Shaping a nanobody against a DUF2795 domain

An aspartate on a loop of the target, a DUF2795 domain-containing protein from the Microgenomates group, offered a negative charge to an arginine of the starting nanobody. All structures and binding effects described here were computed, not measured.

Target sequence: MLDDATKQKIREHIATHHDGFPTTKAKLVEACNDMSDFSEDDKKWFMDTLPDGDYNSAEEVTTALGL

Starting nanobody: QVQLVESGGGLVQPGGSLRLSCAASGSNTKFIGSGWYRQAPGKQRELVAHINSFGETNYADSVKGRFTISRDNAKNTVYLQMNSLKPEDTAVYYCNELFAAETPGSDKRYTFYLSWGQGTQVTVSS

Predicted complex (target, then binder):
Amino acid sequence: MLDDATKQKIREHIATHHDGFPTTKAKLVEACNDMSDFSEDDKKWFMDTLPDGDYNSAEEVTTALGL
Amino acid sequence: QVQLVESGGGLVQPGGSLRLSCAASGSNTKFIGSGWYRQAPGKQRELVAHINSFGETNYADSVKGRFTISRDNAKNTVYLQMNSLKPEDTAVYYCNELFAAETPGSDKRYTFYLSWGQGTQVTVSS
Repeated sequence: MLDDATKQKIREHIATHHDGFPTTKAKLVEACNDMSDFSEDDKKWFMDTLPDGDYNSAEEVTTALGL
Repeated sequence: QVQLVESGGGLVQPGGSLRLSCAASGSNTKFIGSGWYRQAPGKQRELVAHINSFGETNYADSVKGRFTISRDNAKNTVYLQMNSLKPEDTAVYYCNELFAAETPGSDKRYTFYLSWGQGTQVTVSS
């Protein structure tokens, strides 16, 4: 379970996803993996937790992740 | 396609309890996850509690041990039990739910859509 500081970093990353929406899980995972301040465990959590599919907004992503 | 109706808010003294309900009605889409959020005046909306389709939950640090999220799958209703309420819990509480629907076509892709409730006021004051 992530702490509040890590949750907030992930929320901000998703909100500023520069490729925009709609997007795919693959693109979101790629962007997450490029973040230098996320641990490998955080990146794995993101990949394992996010359902496959096409996302139309940052709120869909955060709701899917429980953020 | 799915409508959410929140209920259970109100005025309560510090130390009291309330139970919020978020009832979903509508189509036969697949439930993915649901959260309760709150927004106090002049502040950003924040996640309070979340539950996914596997029943796994998570909470904001500020409510751990006091709030419990649960879902009754048969009734399509998500609950937030709020115990040991404090004045700083005063806010409008919103629920949301994320659903998946199969996209028509040969690739069998899922699409997601998000619904929000209207908000219910919780006021904790002596």

Numbering runs sequentially along each chain, not by an antibody scheme. The aspartate, D54, lay in the target's P51–N56 loop, which led into a helix bearing E59, E60, T63 and A64. The binder's CDR3 covered both, while CDR2 and nearby framework residues met the ends of the target chain. Each step began from the best design so far, and its replacements were kept only if predicted binding improved.

The first step combined H50→N and T57→F in CDR2 with F112→S in CDR3. H50 had hydrogen-bonded to the backbone of target T63, T57 had grazed target M1, and F112 had covered the target loop from P51 to Y55. Predicted affinity stood below that of the starting design. No reliable pose emerged, possibly because small, polar serine could not cover the loop.

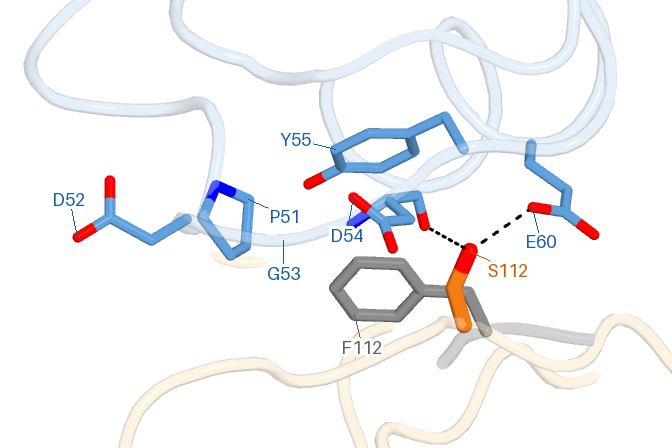
Binder F112→S beside target P51–Y55 and E60, with the old side chain gray, the new one orange and target residues blue. Throughout, dashed lines are the polar contacts of just the one model drawn; the text counts only contacts that most of the models share.

Next came Y59→F in CDR2 and L98→G in CDR3. The backbone of Y59 had bonded to target K7, and L98 had rested against target E60, T63 and A64. Binding was predicted to deteriorate sharply. The variant could not be placed with confidence. Phenylalanine retains the backbone groups of tyrosine, so stripping leucine from the helix was the likelier cause.

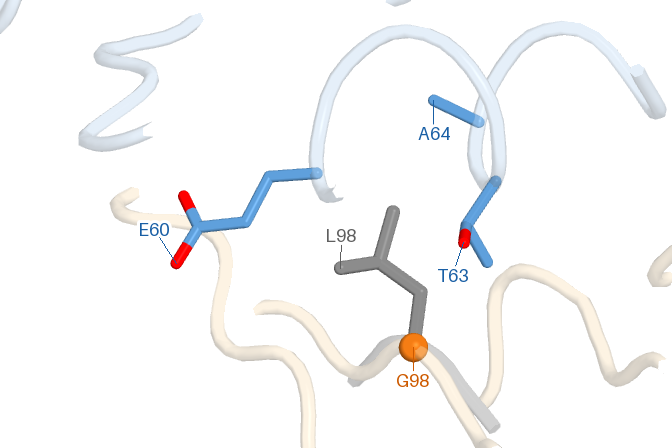
Binder L98→G beside target E60, T63 and A64.

The same positions then received Y59→L and L98→T, along with R109→T at the CDR3 arginine that paired with target D54. Together they were a large setback for modelled binding. Again the pose was unresolved. Threonine probably offered too little nonpolar surface at 98, and it had no charge to offer at 109.

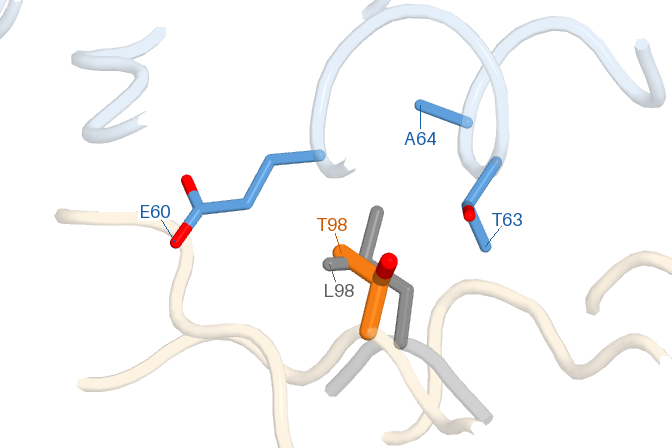
Binder L98→T beside target E60, T63 and A64.

G33→A in CDR1 and Y113→K in CDR3 altered residues that had only brushed target T63 and E60, respectively. Computed affinity increased, and both were carried forward. A33 lightly met target T63 and A64, while K113 stayed near target E60. Binder H50 gained a hydrogen bond to the backbone of target G66, and binder D61 lost its bond and packing with target D4. The methyl group may have filled a small gap, or lysine may have suited the acidic helix.

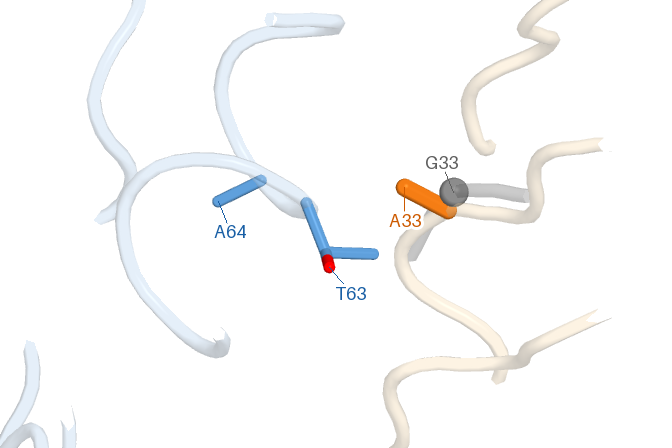
Binder G33→A beside target T63 and A64.

A33→L enlarged the new alanine, while N58→K changed a CDR2 residue then loosely touching target M1, K7 and G66. The prediction gave a wide advantage to the best design so far. No dependable pose remained to inspect, but leucine may have been too bulky so close to the helix.

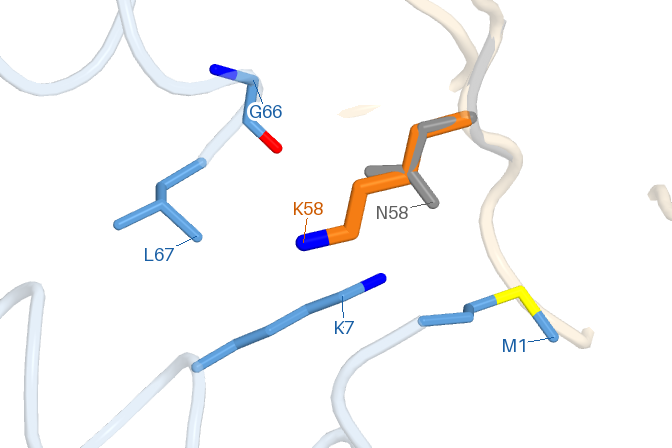
Binder N58→K, laid onto the earlier design's pose, beside target M1, K7, G66 and L67.

A33→G restored glycine beside the helix, and F112→I replaced a ring that lay against target P51, D52, G53 and Y55. Predicted affinity fell far below that of the best design so far. G33 made no lasting contact, and I112 shifted toward target E60 while keeping a backbone bond to target D54. Binder L47 and H50 lost contacts with target G66, as did binder N96 with target T63, suggesting a loosening beyond the loop.

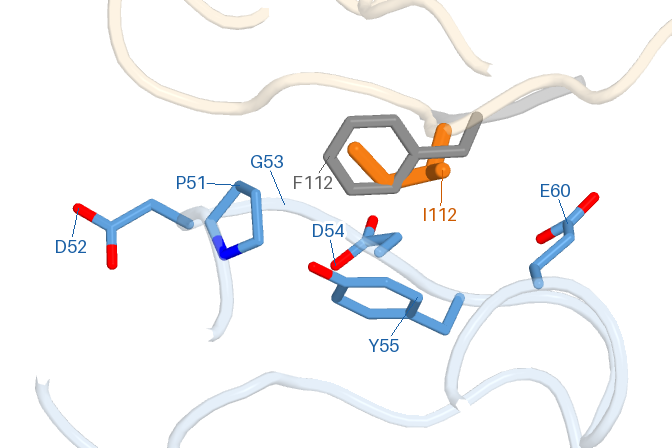
Binder F112→I beside target P51–Y55 and E60.

Y110→W and T111→S followed in CDR3. Y110 had paired backbone to backbone with target D54, and T111 had hydrogen-bonded to target N56. Modelled binding persisted essentially unchanged, so neither was kept. S111 lost its bond, but W110 preserved the pairing, as expected of a main-chain contact.

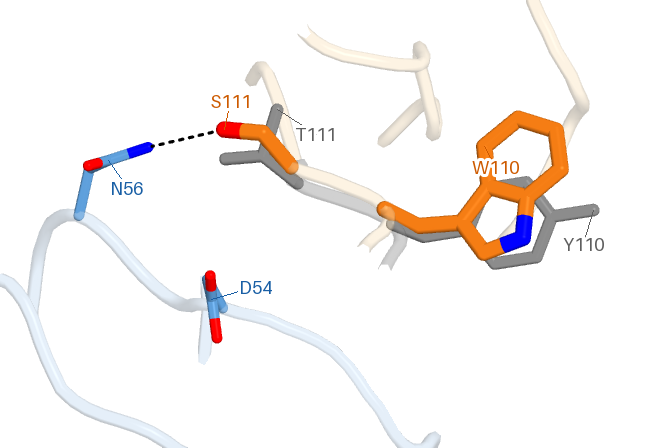
Binder Y110→W and T111→S beside target D54 and N56.

I32→D changed a CDR1 residue at the fringe of target P51, and F112→M replaced the ring on the loop. The pair was neutral for predicted binding. D32 settled against target P51, and M112 against target P51 and Y55, while framework W116 lost its hydrogen bond to target E59. Flexible, nonpolar methionine apparently could stand in for the ring.

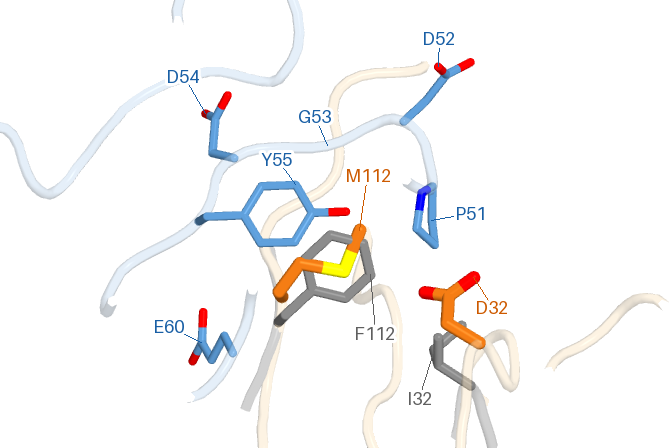
Binder F112→M and I32→D beside target P51–Y55 and E60.

A33→S, N96→T and Y110→H changed the alanine by the helix, a CDR3 asparagine bonded to target T63, and the tyrosine paired with target D54. Computed affinity decreased. S33 bonded to the backbone of target T63 and H110 kept the pairing, but T96 fell out of steady contact and binder F112 left target D52. The new bond seemingly did not repay these losses.

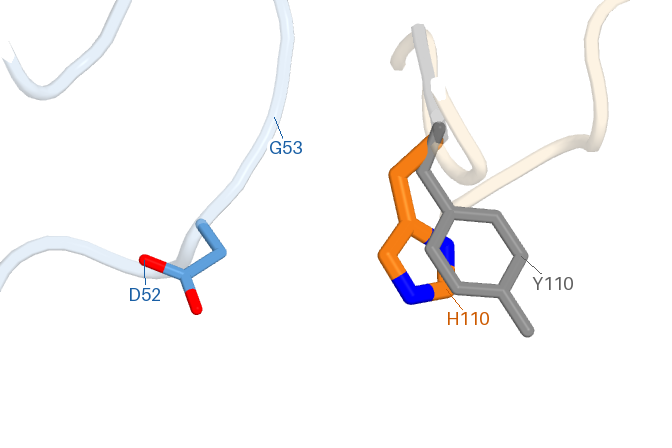
Binder Y110→H beside target D52 and G53.

E102→P altered a CDR3 residue without a regular target partner, and Y110→L revisited the position paired with target D54. The predicted advantage went to the variant, which became the best design so far. Neither position changed its contacts, so these did not explain the gain. Proline may have stiffened CDR3, or removing glutamate may have eased repulsion from the acidic target.

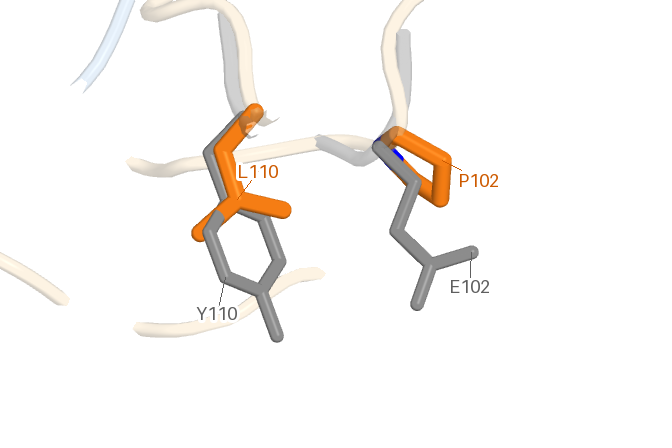
Binder Y110→L and E102→P, with no target residue near enough to draw.

The next step joined F54→G, at a CDR2 position without steady contact, to T103→N, at a CDR3 position skimming target D54, and F112→I on the loop. Predicted affinity stood below that of the best design so far. N103 bonded to target D54, but I112 gave up target P51 and D52, and binder N96 lost its bond to target T63. No single replacement could be blamed.

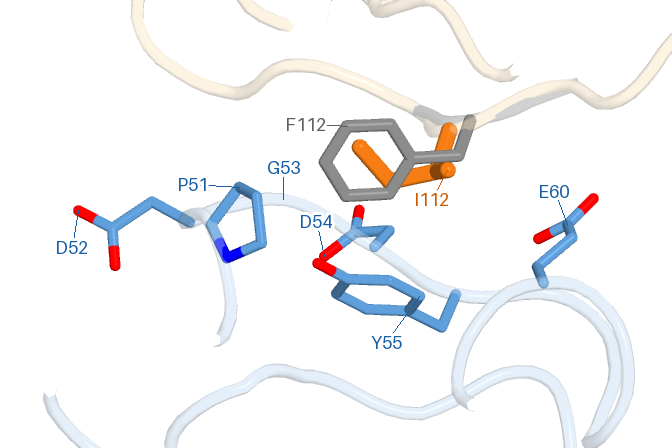
Binder F112→I beside target P51–Y55 and E60.

N96→S, L98→I and R109→K were conservative replacements of residues that had met target T63, target E60 and A64, and target D54, respectively. Binding was predicted to deteriorate greatly. S96 only grazed target T63, although I98 still lay on the helix and K109 kept the salt bridge. Binder T111 and F112 lost their bonds to target N56, so small changes of shape may have displaced CDR3.

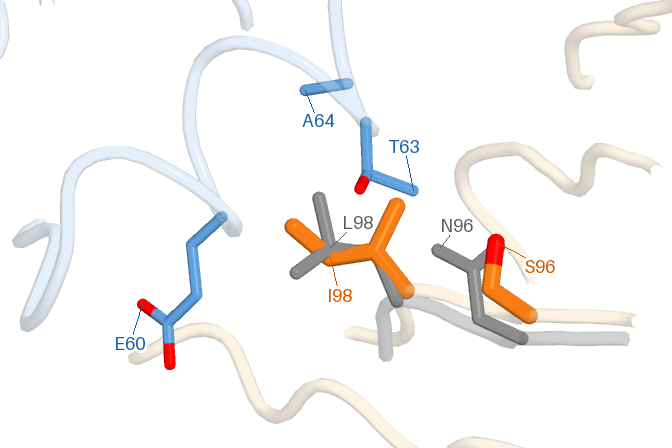
Binder L98→I and N96→S beside target E60, T63 and A64.

R109→K was then combined with L110→P and T111→V. All the old residues had bonded to target D54, and T111 also to target N56. The predicted effect on binding was neutral. K109 moved its salt bridge to target D52, and V111 lost the hydrogen bonds. P110 met target G53 and kept the backbone pairing, presumably through its carbonyl, since proline lacks an amide hydrogen.

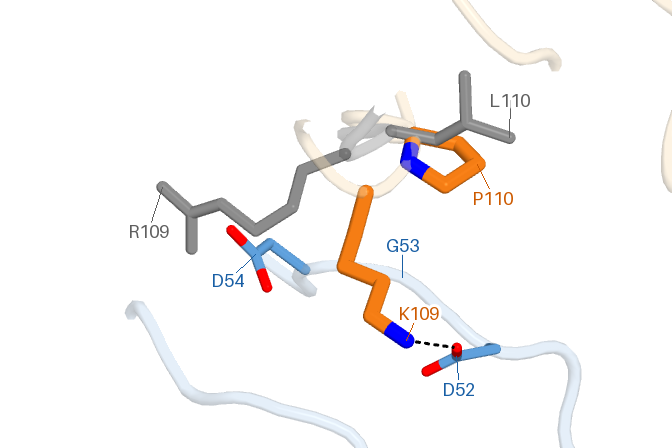
Binder L110→P and R109→K beside target D52, G53 and D54.

T111→Y and F112→Y replaced the threonine bonded to target D54 and N56 and the neighbouring ring on the loop. Computed affinity decreased steeply. Y111 retained only a glancing contact. Y112 bonded to the backbone of target D52 but lost the main-chain bonds to target D54 and N56, perhaps because the added bulk pushed the chains apart.

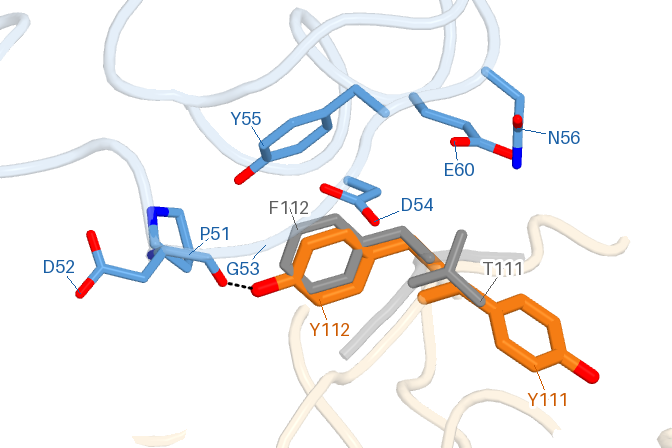
Binder F112→Y and T111→Y beside target P51–N56 and E60.

N58→G, R109→G and L114→F changed a light contact with target K7 and G66, the salt bridge to target D54, and a CDR3 leucine seated on target E59, E60 and T63. The prediction strongly favored the best design so far. No convincing pose was found. Lost charge, added flexibility and crowding at the helix were all plausible causes.

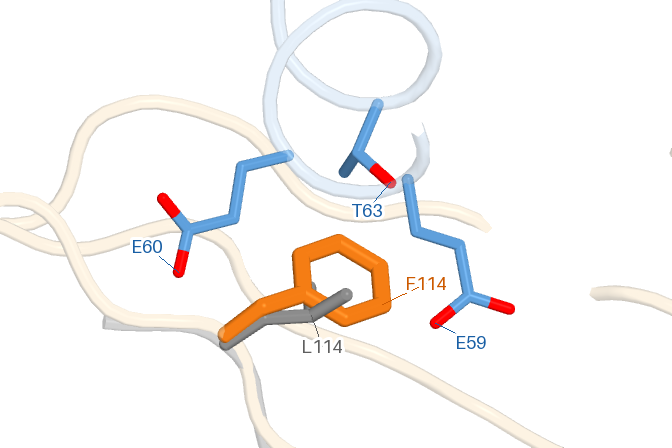
Binder L114→F, laid onto the earlier design's pose, beside target E59, E60 and T63.

I32→L, D107→P and F112→V came next. I32 had leaned on target P51, D107 in CDR3 had lacked a steady partner, and F112 had covered the loop. Predicted affinity rose above that of the best design so far, and all three were kept. L32 stayed on target P51, P107 remained out of contact, and V112 met target G53, D54, Y55 and E60 with its backbone bonds intact. Binder N96 lost its bond to target T63. Isoleucine at 112 had made the same contacts in poorer variants, so the gain may instead have come from L32, or from proline replacing a negative charge.

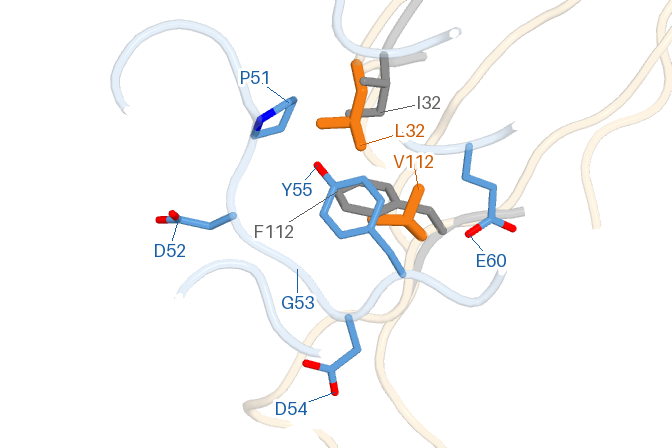
Binder F112→V and I32→L beside target P51–Y55 and E60.

L98→W, L110→I and T111→S altered the leucine on the helix and the residues bonded to target D54 and N56. Modelled binding deteriorated severely. The binder had no trustworthy placement, most plausibly because tryptophan did not fit the space leucine had occupied.

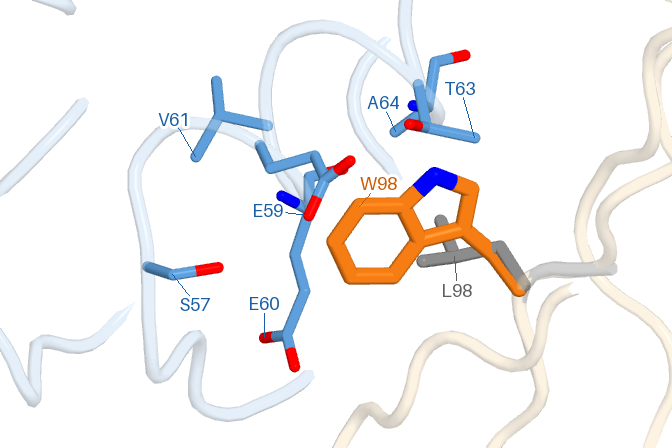
Binder L98→W, laid onto the earlier design's pose, beside target S57, E59, E60, V61, T63 and A64.

F54→P changed a binder residue that by then brushed target D48, and G105→D a CDR3 residue with no persistent contact. The pair was neutral for predicted binding. Neither new residue engaged the target steadily, suggesting that both positions were peripheral.

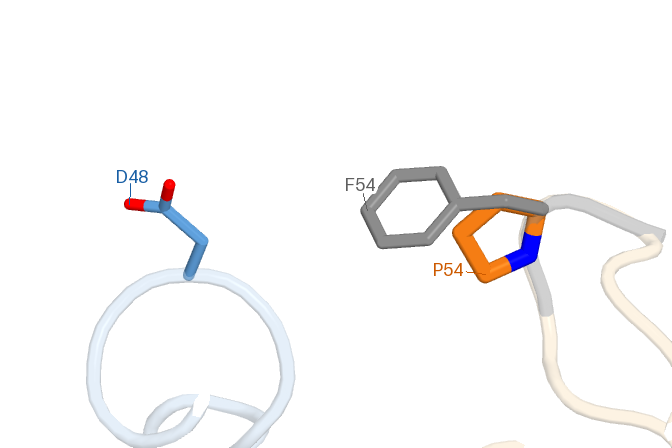
Binder F54→P beside target D48.

R109→Q, T111→A and L114→I replaced the partners of target D54, target N56, and target E59 and T63, respectively. Computed affinity decreased. I114 still lay on the helix, but Q109 and A111 merely skimmed target D54, and binder V112 lost its bond to target N56. A looser hold on the loop was the likely cost.

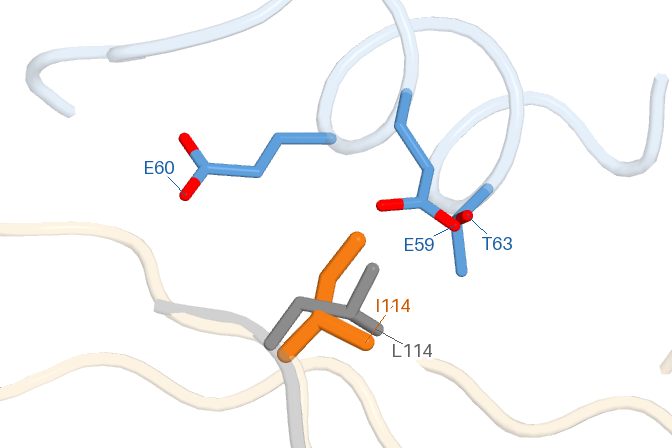
Binder L114→I beside target E59, E60 and T63.

The best design overall carried I32→L, G33→A, E102→P, D107→P, Y110→L, F112→V and Y113→K. Its predicted binding was far better than that of the starting design, though its interface was modelled with only moderate confidence.

Final nanobody: QVQLVESGGGLVQPGGSLRLSCAASGSNTKFLASGWYRQAPGKQRELVAHINSFGETNYADSVKGRFTISRDNAKNTVYLQMNSLKPEDTAVYYCNELFAAPTPGSPKRLTVKLSWGQGTQVTVSS

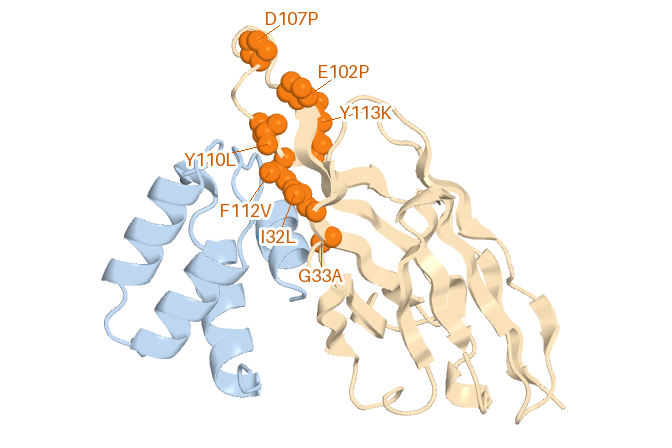
The final complex, with the target pale blue, the binder pale orange and side chains that differ from the start as orange spheres.

The predictions favored a binder that held both the loop and the helix of this target. At the loop, they favored a positive residue at binder position 109, backbone bonds from positions 110 and 112 to target D54, and a nonpolar side chain at 112. Valine, phenylalanine and methionine all served there, although both isoleucine variants fared worse, while position 110 accepted varied shapes. At the helix, they favored leucine at binder positions 98 and 114 and alanine at 33, supported by binder H50 and W116. Prolines in place of the acidic residues at 102 and 107 also accompanied gains.

Because replacements always came in groups, these preferences remained inferences. On that footing, the predictions argued against replacing binder L98 or L114, removing the charge at 109, placing a bulky residue at 33, or putting serine or tyrosine at 112.